# Designing a minibinder against a YraN family protein

The binder covered a helical stretch of a YraN family protein from Lachnoclostridium edouardi, together with neighbouring loops, part of a strand and the C-terminus. This surface mixed hydrophobic side chains with basic ones, and the 88-residue minibinder met it with its third and fourth helices.

Target sequence: MTRESGQKAVTTRQKGVIYEAKAAEFLESQGCVIRERNFRCPLGEIDLIIEEGSEIVFVEVKYRKNLEKGWPEEAVGPKKQARIRNAAAWYLRGCPVNTLCRFDVISILNTQIKWIKNAF

Starting binder sequence: SISEIFELLRKLEEGSGDIKELLRKVKDELRKLARGDEEVDFLLEEIDEIVEKIRSRNASEKERREFVRIIVRTIKFFVRLQARKSSQ

Here is the predicted structure of the unmutated complex.
Amino acid sequence: MTRESGQKAVTTRQKGVIYEAKAAEFLESQGCVIRERNFRCPLGEIDLIIEEGSEIVFVEVKYRKNLEKGWPEEAVGPKKQARIRNAAAWYLRGCPVNTLCRFDVISILNTQIKWIKNAF
Amino acid sequence: SISEIFELLRKLEEGSGDIKELLRKVKDELRKLARGDEEVDFLLEEIDEIVEKIRSRNASEKERREFVRIIVRTIKFFVRLQARKSSQ
Repeated sequence: MTRESGQKAVTTRQKGVIYEAKAAEFLESQGCVIRERNFRCPLGEIDLIIEEGSEIVFVEVKYRKNLEKGWPEEAVGPKKQARIRNAAAWYLRGCPVNTLCRFDVISILNTQIKWIKNAF
Repeated sequence: SISEIFELLRKLEEGSGDIKELLRKVKDELRKLARGDEEVDFLLEEIDEIVEKIRSRNASEKERREFVRIIVRTIKFFVRLQARKSSQ
């Protein structure tokens, strides 16, 4: 009996939720702790906020079926990067100024997961 | 220069001086740092949007200082990225 994760009419939003969940599971398997999912604030949105060791990591999840549209870094263009940085700064407003943080991308190509640290 | 940007950011964080004037100087230094890089244009647009939110909301002193800290952190993230690009 097959798992009922694949409904016939999966929308773009439902795909995003599925791949964000896969990224979260992967990161947990790597020893990370999930702090937030789908964080939203007046300045933007962040797919996942996690801890790896002593760092807070802001993660953008990008799904691609194939390589037609290039690499994950190219998919997160300058305007998107700026919005993610602003949202991260909003998130950190209550944290010490010396809080260690970085910005990563989880690239999911079909079924393969690639973790790009310090992507931007 | 990067050192001049950080000095201006320090003044912004301390609340010393005219916020508008300090932001103008920071923007000028950012344009020099990332000359010809369209990423600086997007950063400056985002800063302007934050400033407009302060003004349109009649932000309290506490809110104004929070937004200033957000702007400072955003700029620090950008400068860190530019430094990584230069070392590569």

All structures and binding effects here were computed and would need to be confirmed by experiment. Each step mutated the binder and was compared with the baseline, the best design up to that point.

## 1. R73Y

R73Y was predicted to be deleterious. In helix 4, the binder's Arg73 had rested against target Ala89 and Leu92 and hydrogen-bonded to the backbone of Leu92, Cys95 and Pro96. Tyrosine probably could not reproduce that network, although the variant could not be docked reliably enough to tell.

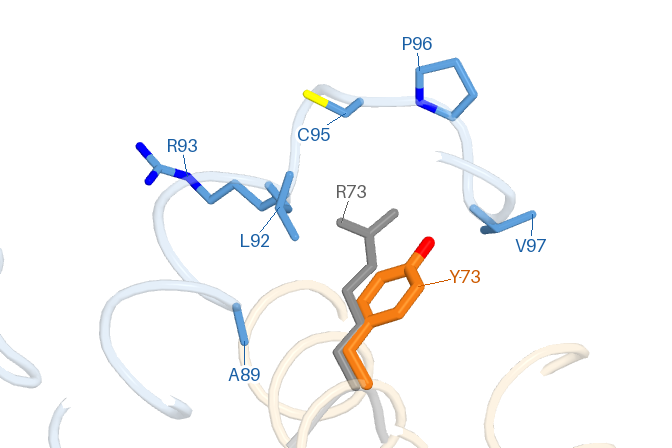
R73Y overlaid on the baseline pose near target Ala89, Leu92 and Pro96, with the old side chain gray, the new one orange and target residues blue. The close-ups each come from a single predicted structure, whose polar contacts are dashed; the text follows the consensus of the predictions, so the two can differ.

## 2. R73A

R73A gave a poorer predicted binder. Its placement was also uncertain, but alanine lacks arginine's reach and hydrogen-bond donors. Since shrinking the side chain hurt too, tyrosine's bulk was unlikely to be the whole explanation for step 1.

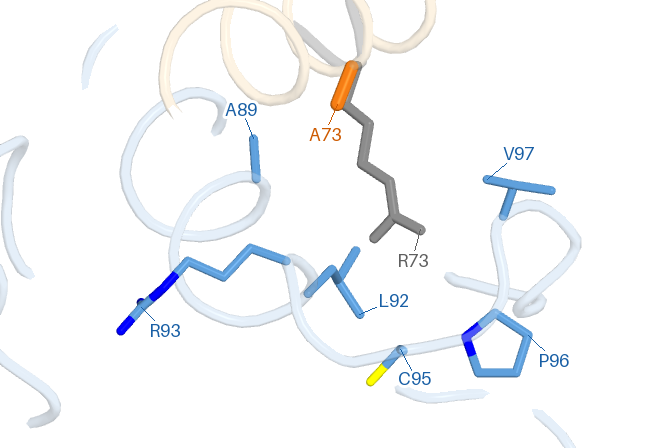
R73A overlaid on the baseline pose near target Leu92, Cys95 and Pro96.

## 3. L81Y

With L81Y, predicted affinity increased greatly, and the variant became the baseline. Both leucine and tyrosine, late in helix 4, lay against target Phe120, but an aromatic ring may have suited that partner better. Contacts also appeared elsewhere: binder Glu46 met target Ala82, binder Phe77 reached target Leu92, and binder Arg80 hydrogen-bonded to the backbone of target Cys101.

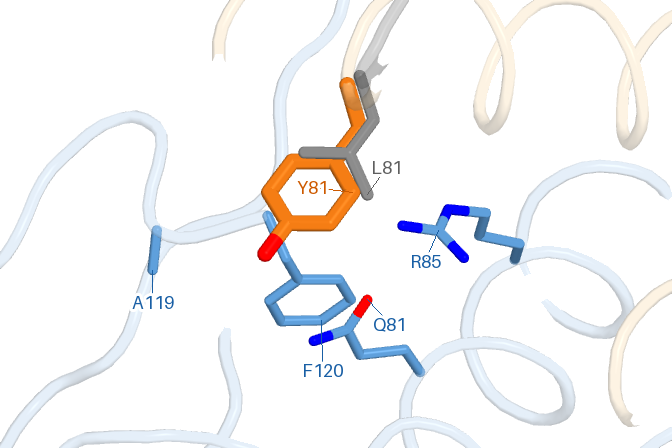
L81Y beside target Gln81, Arg85, Ala119 and Phe120.

## 4. E46I/F78Y

The modelled interface deteriorated sharply with E46I/F78Y. In helix 3, binder Glu46 had touched target Ala82, formed a salt bridge with Arg83 and hydrogen-bonded to Asn86. Isoleucine kept only packing against Asn86. Binder position 78 merely grazed target Arg85 with either ring, so the lost polar contacts were the likelier cause, though neither mutation was tested alone.

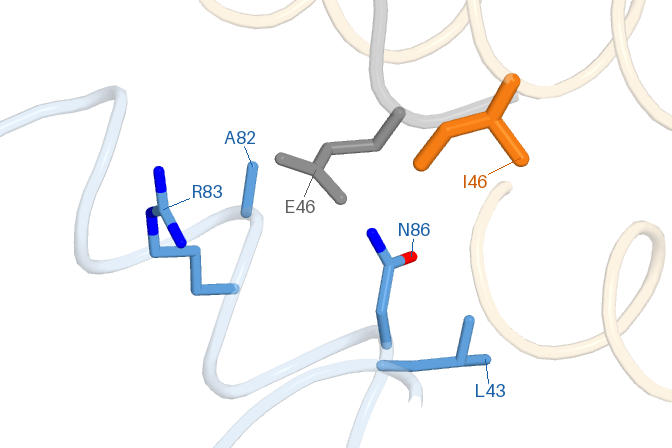
E46I among target Leu43, Ala82, Arg83 and Asn86.

## 5. R73F/R84W

R73F/R84W was predicted to be strongly deleterious. Both binder arginines had hydrogen-bonded to target backbone, Arg73 at Cys95 and Pro96, and Arg84 at Asn118 and Phe120. Aromatic rings are poor substitutes for such donors, but no dependable pose emerged, and the effect could not be divided between the mutations.

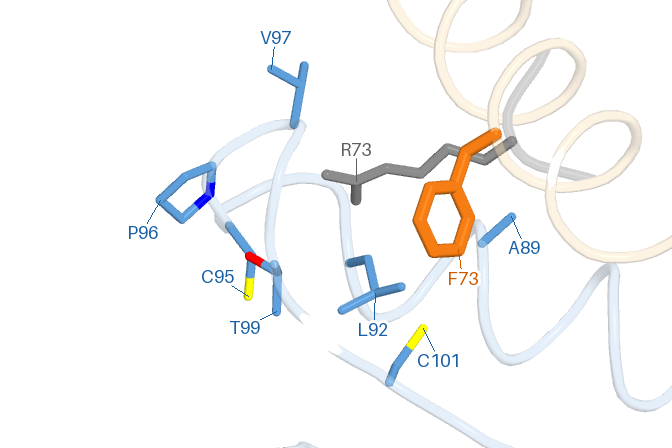
R73F overlaid on the baseline pose near target Leu92, Cys95 and Pro96.

## 6. R73M/R80Y

Predicted affinity decreased with R73M/R80Y. Binder Met73 preserved the packing on target Ala89 and Leu92 but not the backbone hydrogen bonds. Binder Tyr80 made no lasting contact where arginine had bonded to target Cys101, and the salt bridge from binder Glu46 to target Arg83 also disappeared. Retained packing apparently could not offset these combined polar losses.

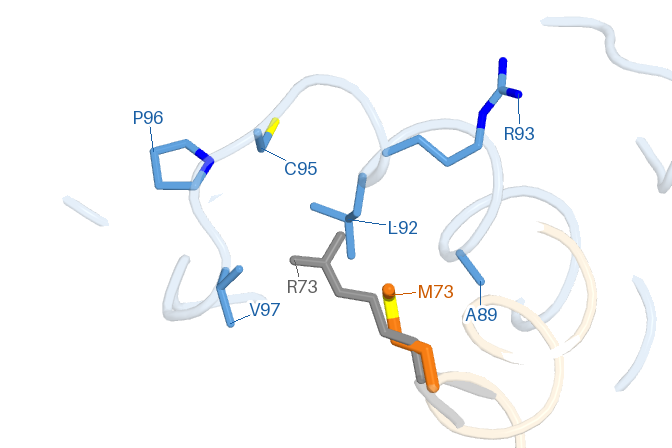
R73M beside target Ala89, Leu92, Cys95 and Pro96.

## 7. F42L/Y81F

F42L/Y81F produced a much poorer predicted binder. Binder position 42, in helix 3, still lay on target Pro78 and Lys79, and binder position 81 still met target Phe120, so the contacts did not explain the drop. The tyrosine hydroxyl may have mattered, but the accompanying mutation left that unresolved.

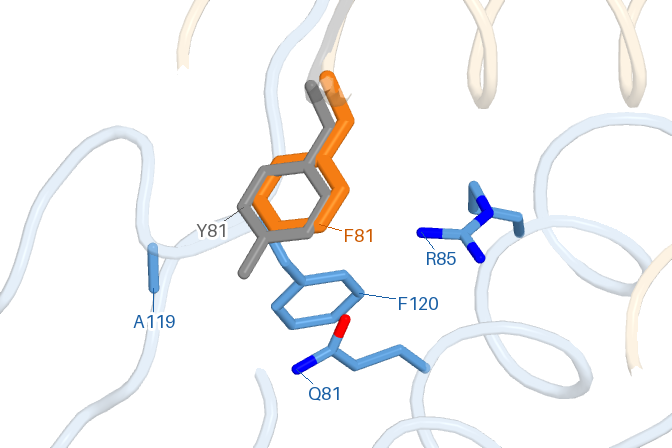
Y81F near target Gln81, Arg85 and Phe120.

## 8. F42A/L43T

The modelled interface improved with F42A/L43T, and both mutations joined L81Y in the baseline. Binder Ala42 retained phenylalanine's contacts with target Pro78 and Lys79, while binder Thr43 brushed target Arg85 as well as Ala82. Binder Arg73 gained a hydrogen bond to the backbone of target Val97, and binder Phe78 settled against target Arg85, although binder Glu46 lost its bond to target Asn86. Less bulk on helix 3 may have let the binder seat better, but neither mutation could be credited alone.

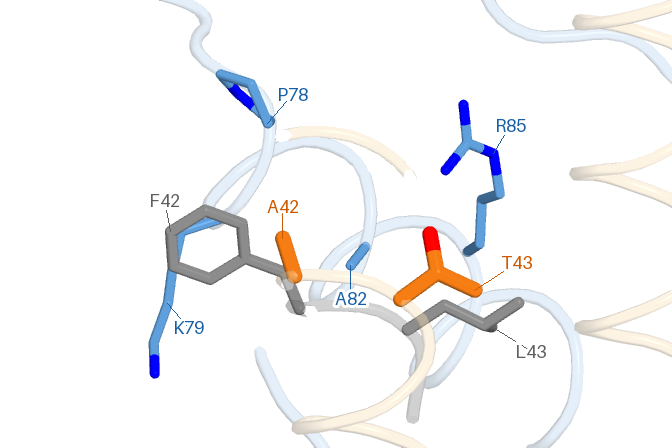
F42A/L43T facing target Pro78, Lys79, Ala82 and Arg85.

## 9. A42D/F67L

Predicted affinity decreased steeply with A42D/F67L. Binder Asp42 kept target Pro78 but lost Lys79, despite their opposite charges. In helix 4, binder Leu67 scarcely reached target Trp90, against which phenylalanine had packed. The salt bridge from binder Glu49 to target Arg83 went too. Reduced cover of the tryptophan and a charge beside the proline were both plausible causes.

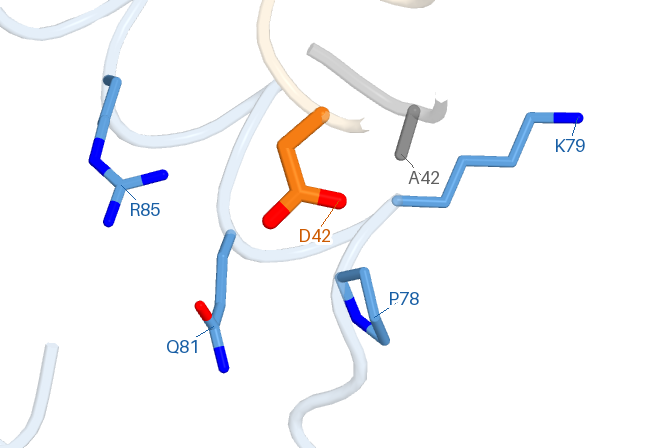
A42D near target Pro78 and Lys79.

## 10. I50E

I50E alone was predicted to be highly deleterious. Binder Ile50, in helix 3, had packed against target Leu43 and Asn86. The variant's position on the target was uncertain, but pressing a carboxylate against leucine would probably sacrifice hydrophobic contact and carry a desolvation cost.

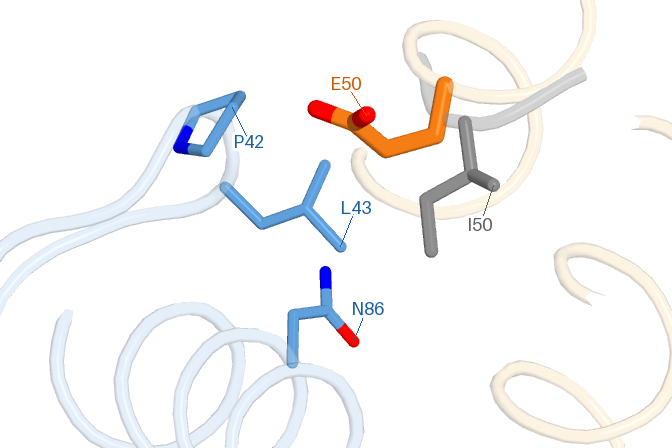
I50E overlaid on the baseline pose near target Pro42, Leu43 and Asn86.

## 11. E45Q/R73Y

E45Q/R73Y was a far poorer predicted binder. In helix 3, binder Gln45 gave up glutamate's salt bridge with target Lys79. Binder Tyr73 packed on target Ala89 and Leu92 but lacked arginine's bonds to the backbone of Leu92, Pro96 and Val97. Binder Arg84 also lost its hydrogen bond to target Asn118. Given step 1, R73Y probably contributed to the decline.

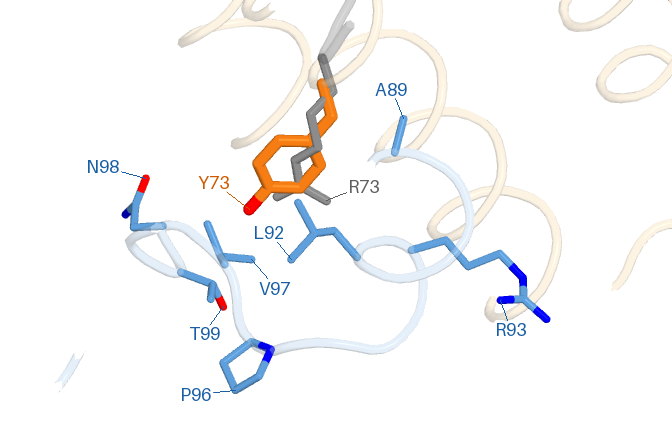
R73Y beside target Ala89, Leu92, Pro96 and Val97.

## 12. Y81L/R84K

With Y81L/R84K, the modelled interface deteriorated severely. Binder Leu81 still touched target Phe120, but reversed the favourable mutation of step 3. Binder Lys84 held none of arginine's contacts with target Asn118 and Phe120, suggesting that charge alone did not maintain them. Farther away, binder Arg73 lost its bonds to target Pro96 and Val97.

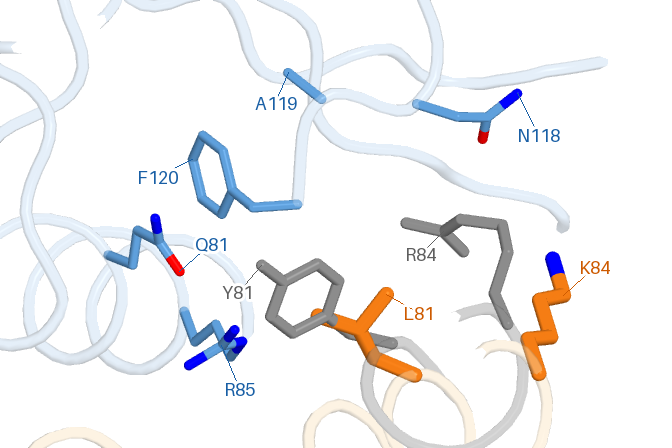
Y81L/R84K near target Asn118, Ala119 and Phe120.

## 13. E66W/Y81E

Predicted affinity decreased dramatically with E66W/Y81E. The mutations removed binder Glu66, the helix 4 salt-bridge partner of target Arg93, and replaced the ring beside target Phe120 with an acid. Glutamate seemed ill suited to that hydrophobic neighbour, though without a trustworthy pose this remained an inference.

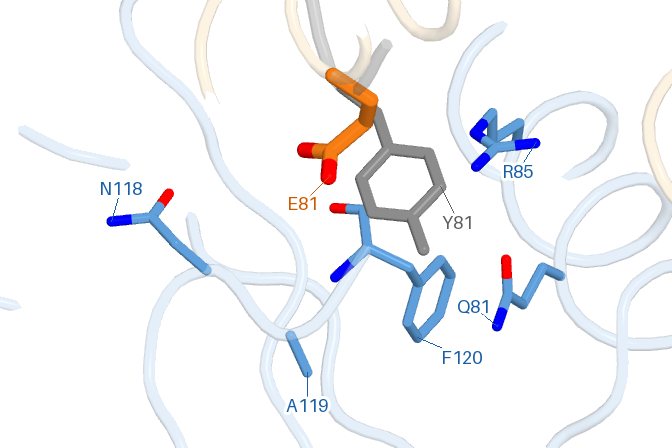
Y81E overlaid on the baseline pose near target Arg85, Asn118 and Phe120.

## 14. E45N/F77W

E45N/F77W was predicted to be roughly neutral, and the baseline stayed. In helix 4, binder Trp77 kept phenylalanine's contacts with target Arg85, Ala89, Leu92, Cys101 and Phe103, and added Ala88. Binder Asn45 lost the salt bridge to target Lys79. The patch apparently had room for a larger ring, although a gain there could have masked a cost at position 45.

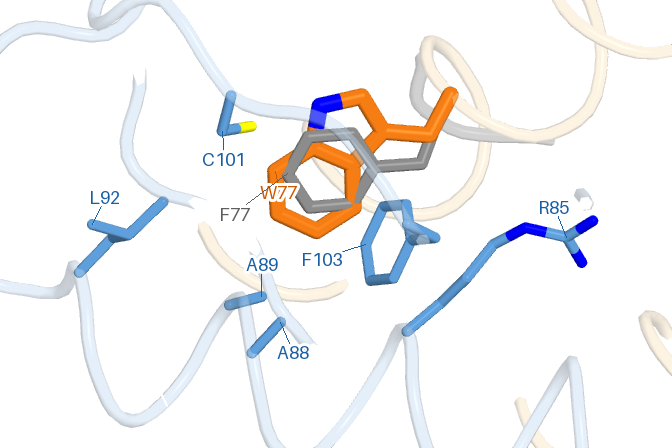
F77W against target Arg85, Ala88, Ala89, Leu92, Cys101 and Phe103.

## 15. E39A/E49R

Predicted affinity was little changed by E39A/E49R, which was not carried forward. In helix 3, binder Ala39 kept only a faint contact with target Pro78. Binder Arg49 replaced the salt bridge to target Arg83 with a close approach of like charges, but packed on target Leu43 and hydrogen-bonded to its backbone. These contacts, with a restored bond from binder Glu46 to target Asn86, may have compensated.

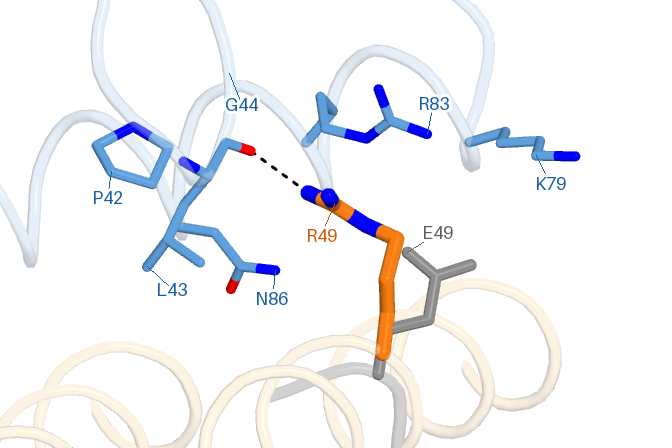
E49R near target Leu43 and Arg83.

## 16. E66Q

The modelled interface neither improved nor deteriorated appreciably with E66Q, so the baseline stood. Binder Gln66 lost both the packing and the salt bridge with target Arg93. That pairing therefore appeared dispensable, and its loss alone was unlikely to explain step 13.

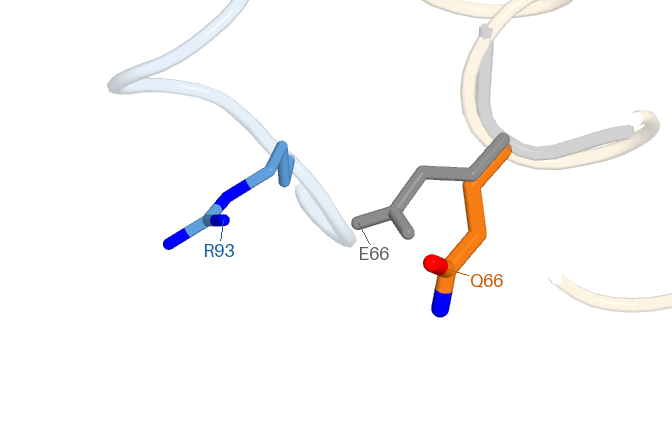
E66Q beside target Arg93.

## 17. R69H

R69H was predicted to be essentially neutral and was not kept. Neither arginine nor histidine at this helix 4 position made a persistent contact with the target, consistent with the lack of effect.

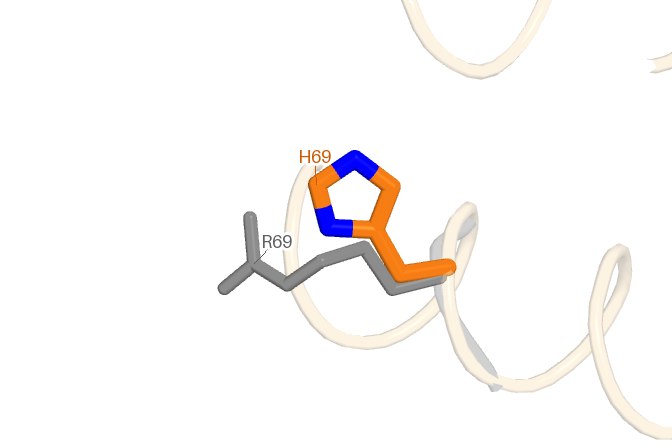
R69H, with no target residue close enough to be drawn.

## The resulting design and the target's preferences

The best design came from step 8 and carried F42A/L43T/L81Y. It was a far better predicted binder than the starting design, with a confidently modelled interface.

Final binder sequence: SISEIFELLRKLEEGSGDIKELLRKVKDELRKLARGDEEVDATLEEIDEIVEKIRSRNASEKERREFVRIIVRTIKFFVRYQARKSSQ

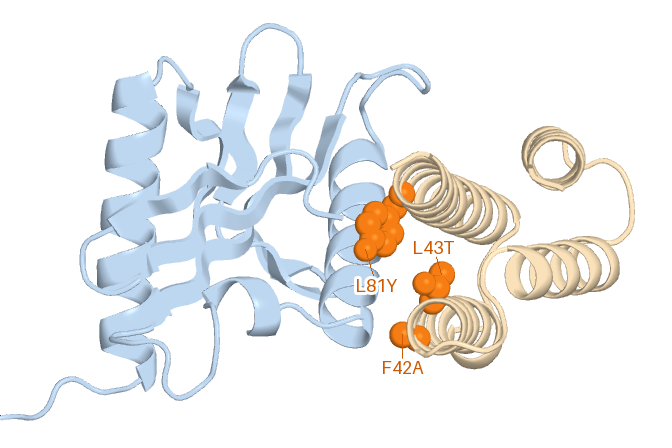
The final complex, with the target pale blue, the binder pale orange and side chains that differ from the start as orange spheres.

The predictions favoured tyrosine at binder position 81 against target Phe120, isoleucine at 50 against target Leu43, and arginine at 73 to hydrogen-bond with the backbone between target Leu92 and Val97. Each was supported by a single-mutation comparison. An aromatic ring at binder position 77, phenylalanine or tryptophan, covered the patch around target Ala89, Leu92 and Phe103.

Evidence from paired mutations was less direct. It favoured keeping binder Arg84 at the target's C-terminus, binder Phe67 on target Trp90 and binder Glu46 beside target Arg83, with the small binder pair Ala42 and Thr43 near target Pro78 and Ala82. Binder positions 66 and 69 tolerated the substitutions tested alone, and 39, 45 and 49 appeared flexible in some combinations.

The predictions argued against acids facing hydrophobic target residues, and against replacing the backbone-binding arginines with side chains that offered only packing or only charge.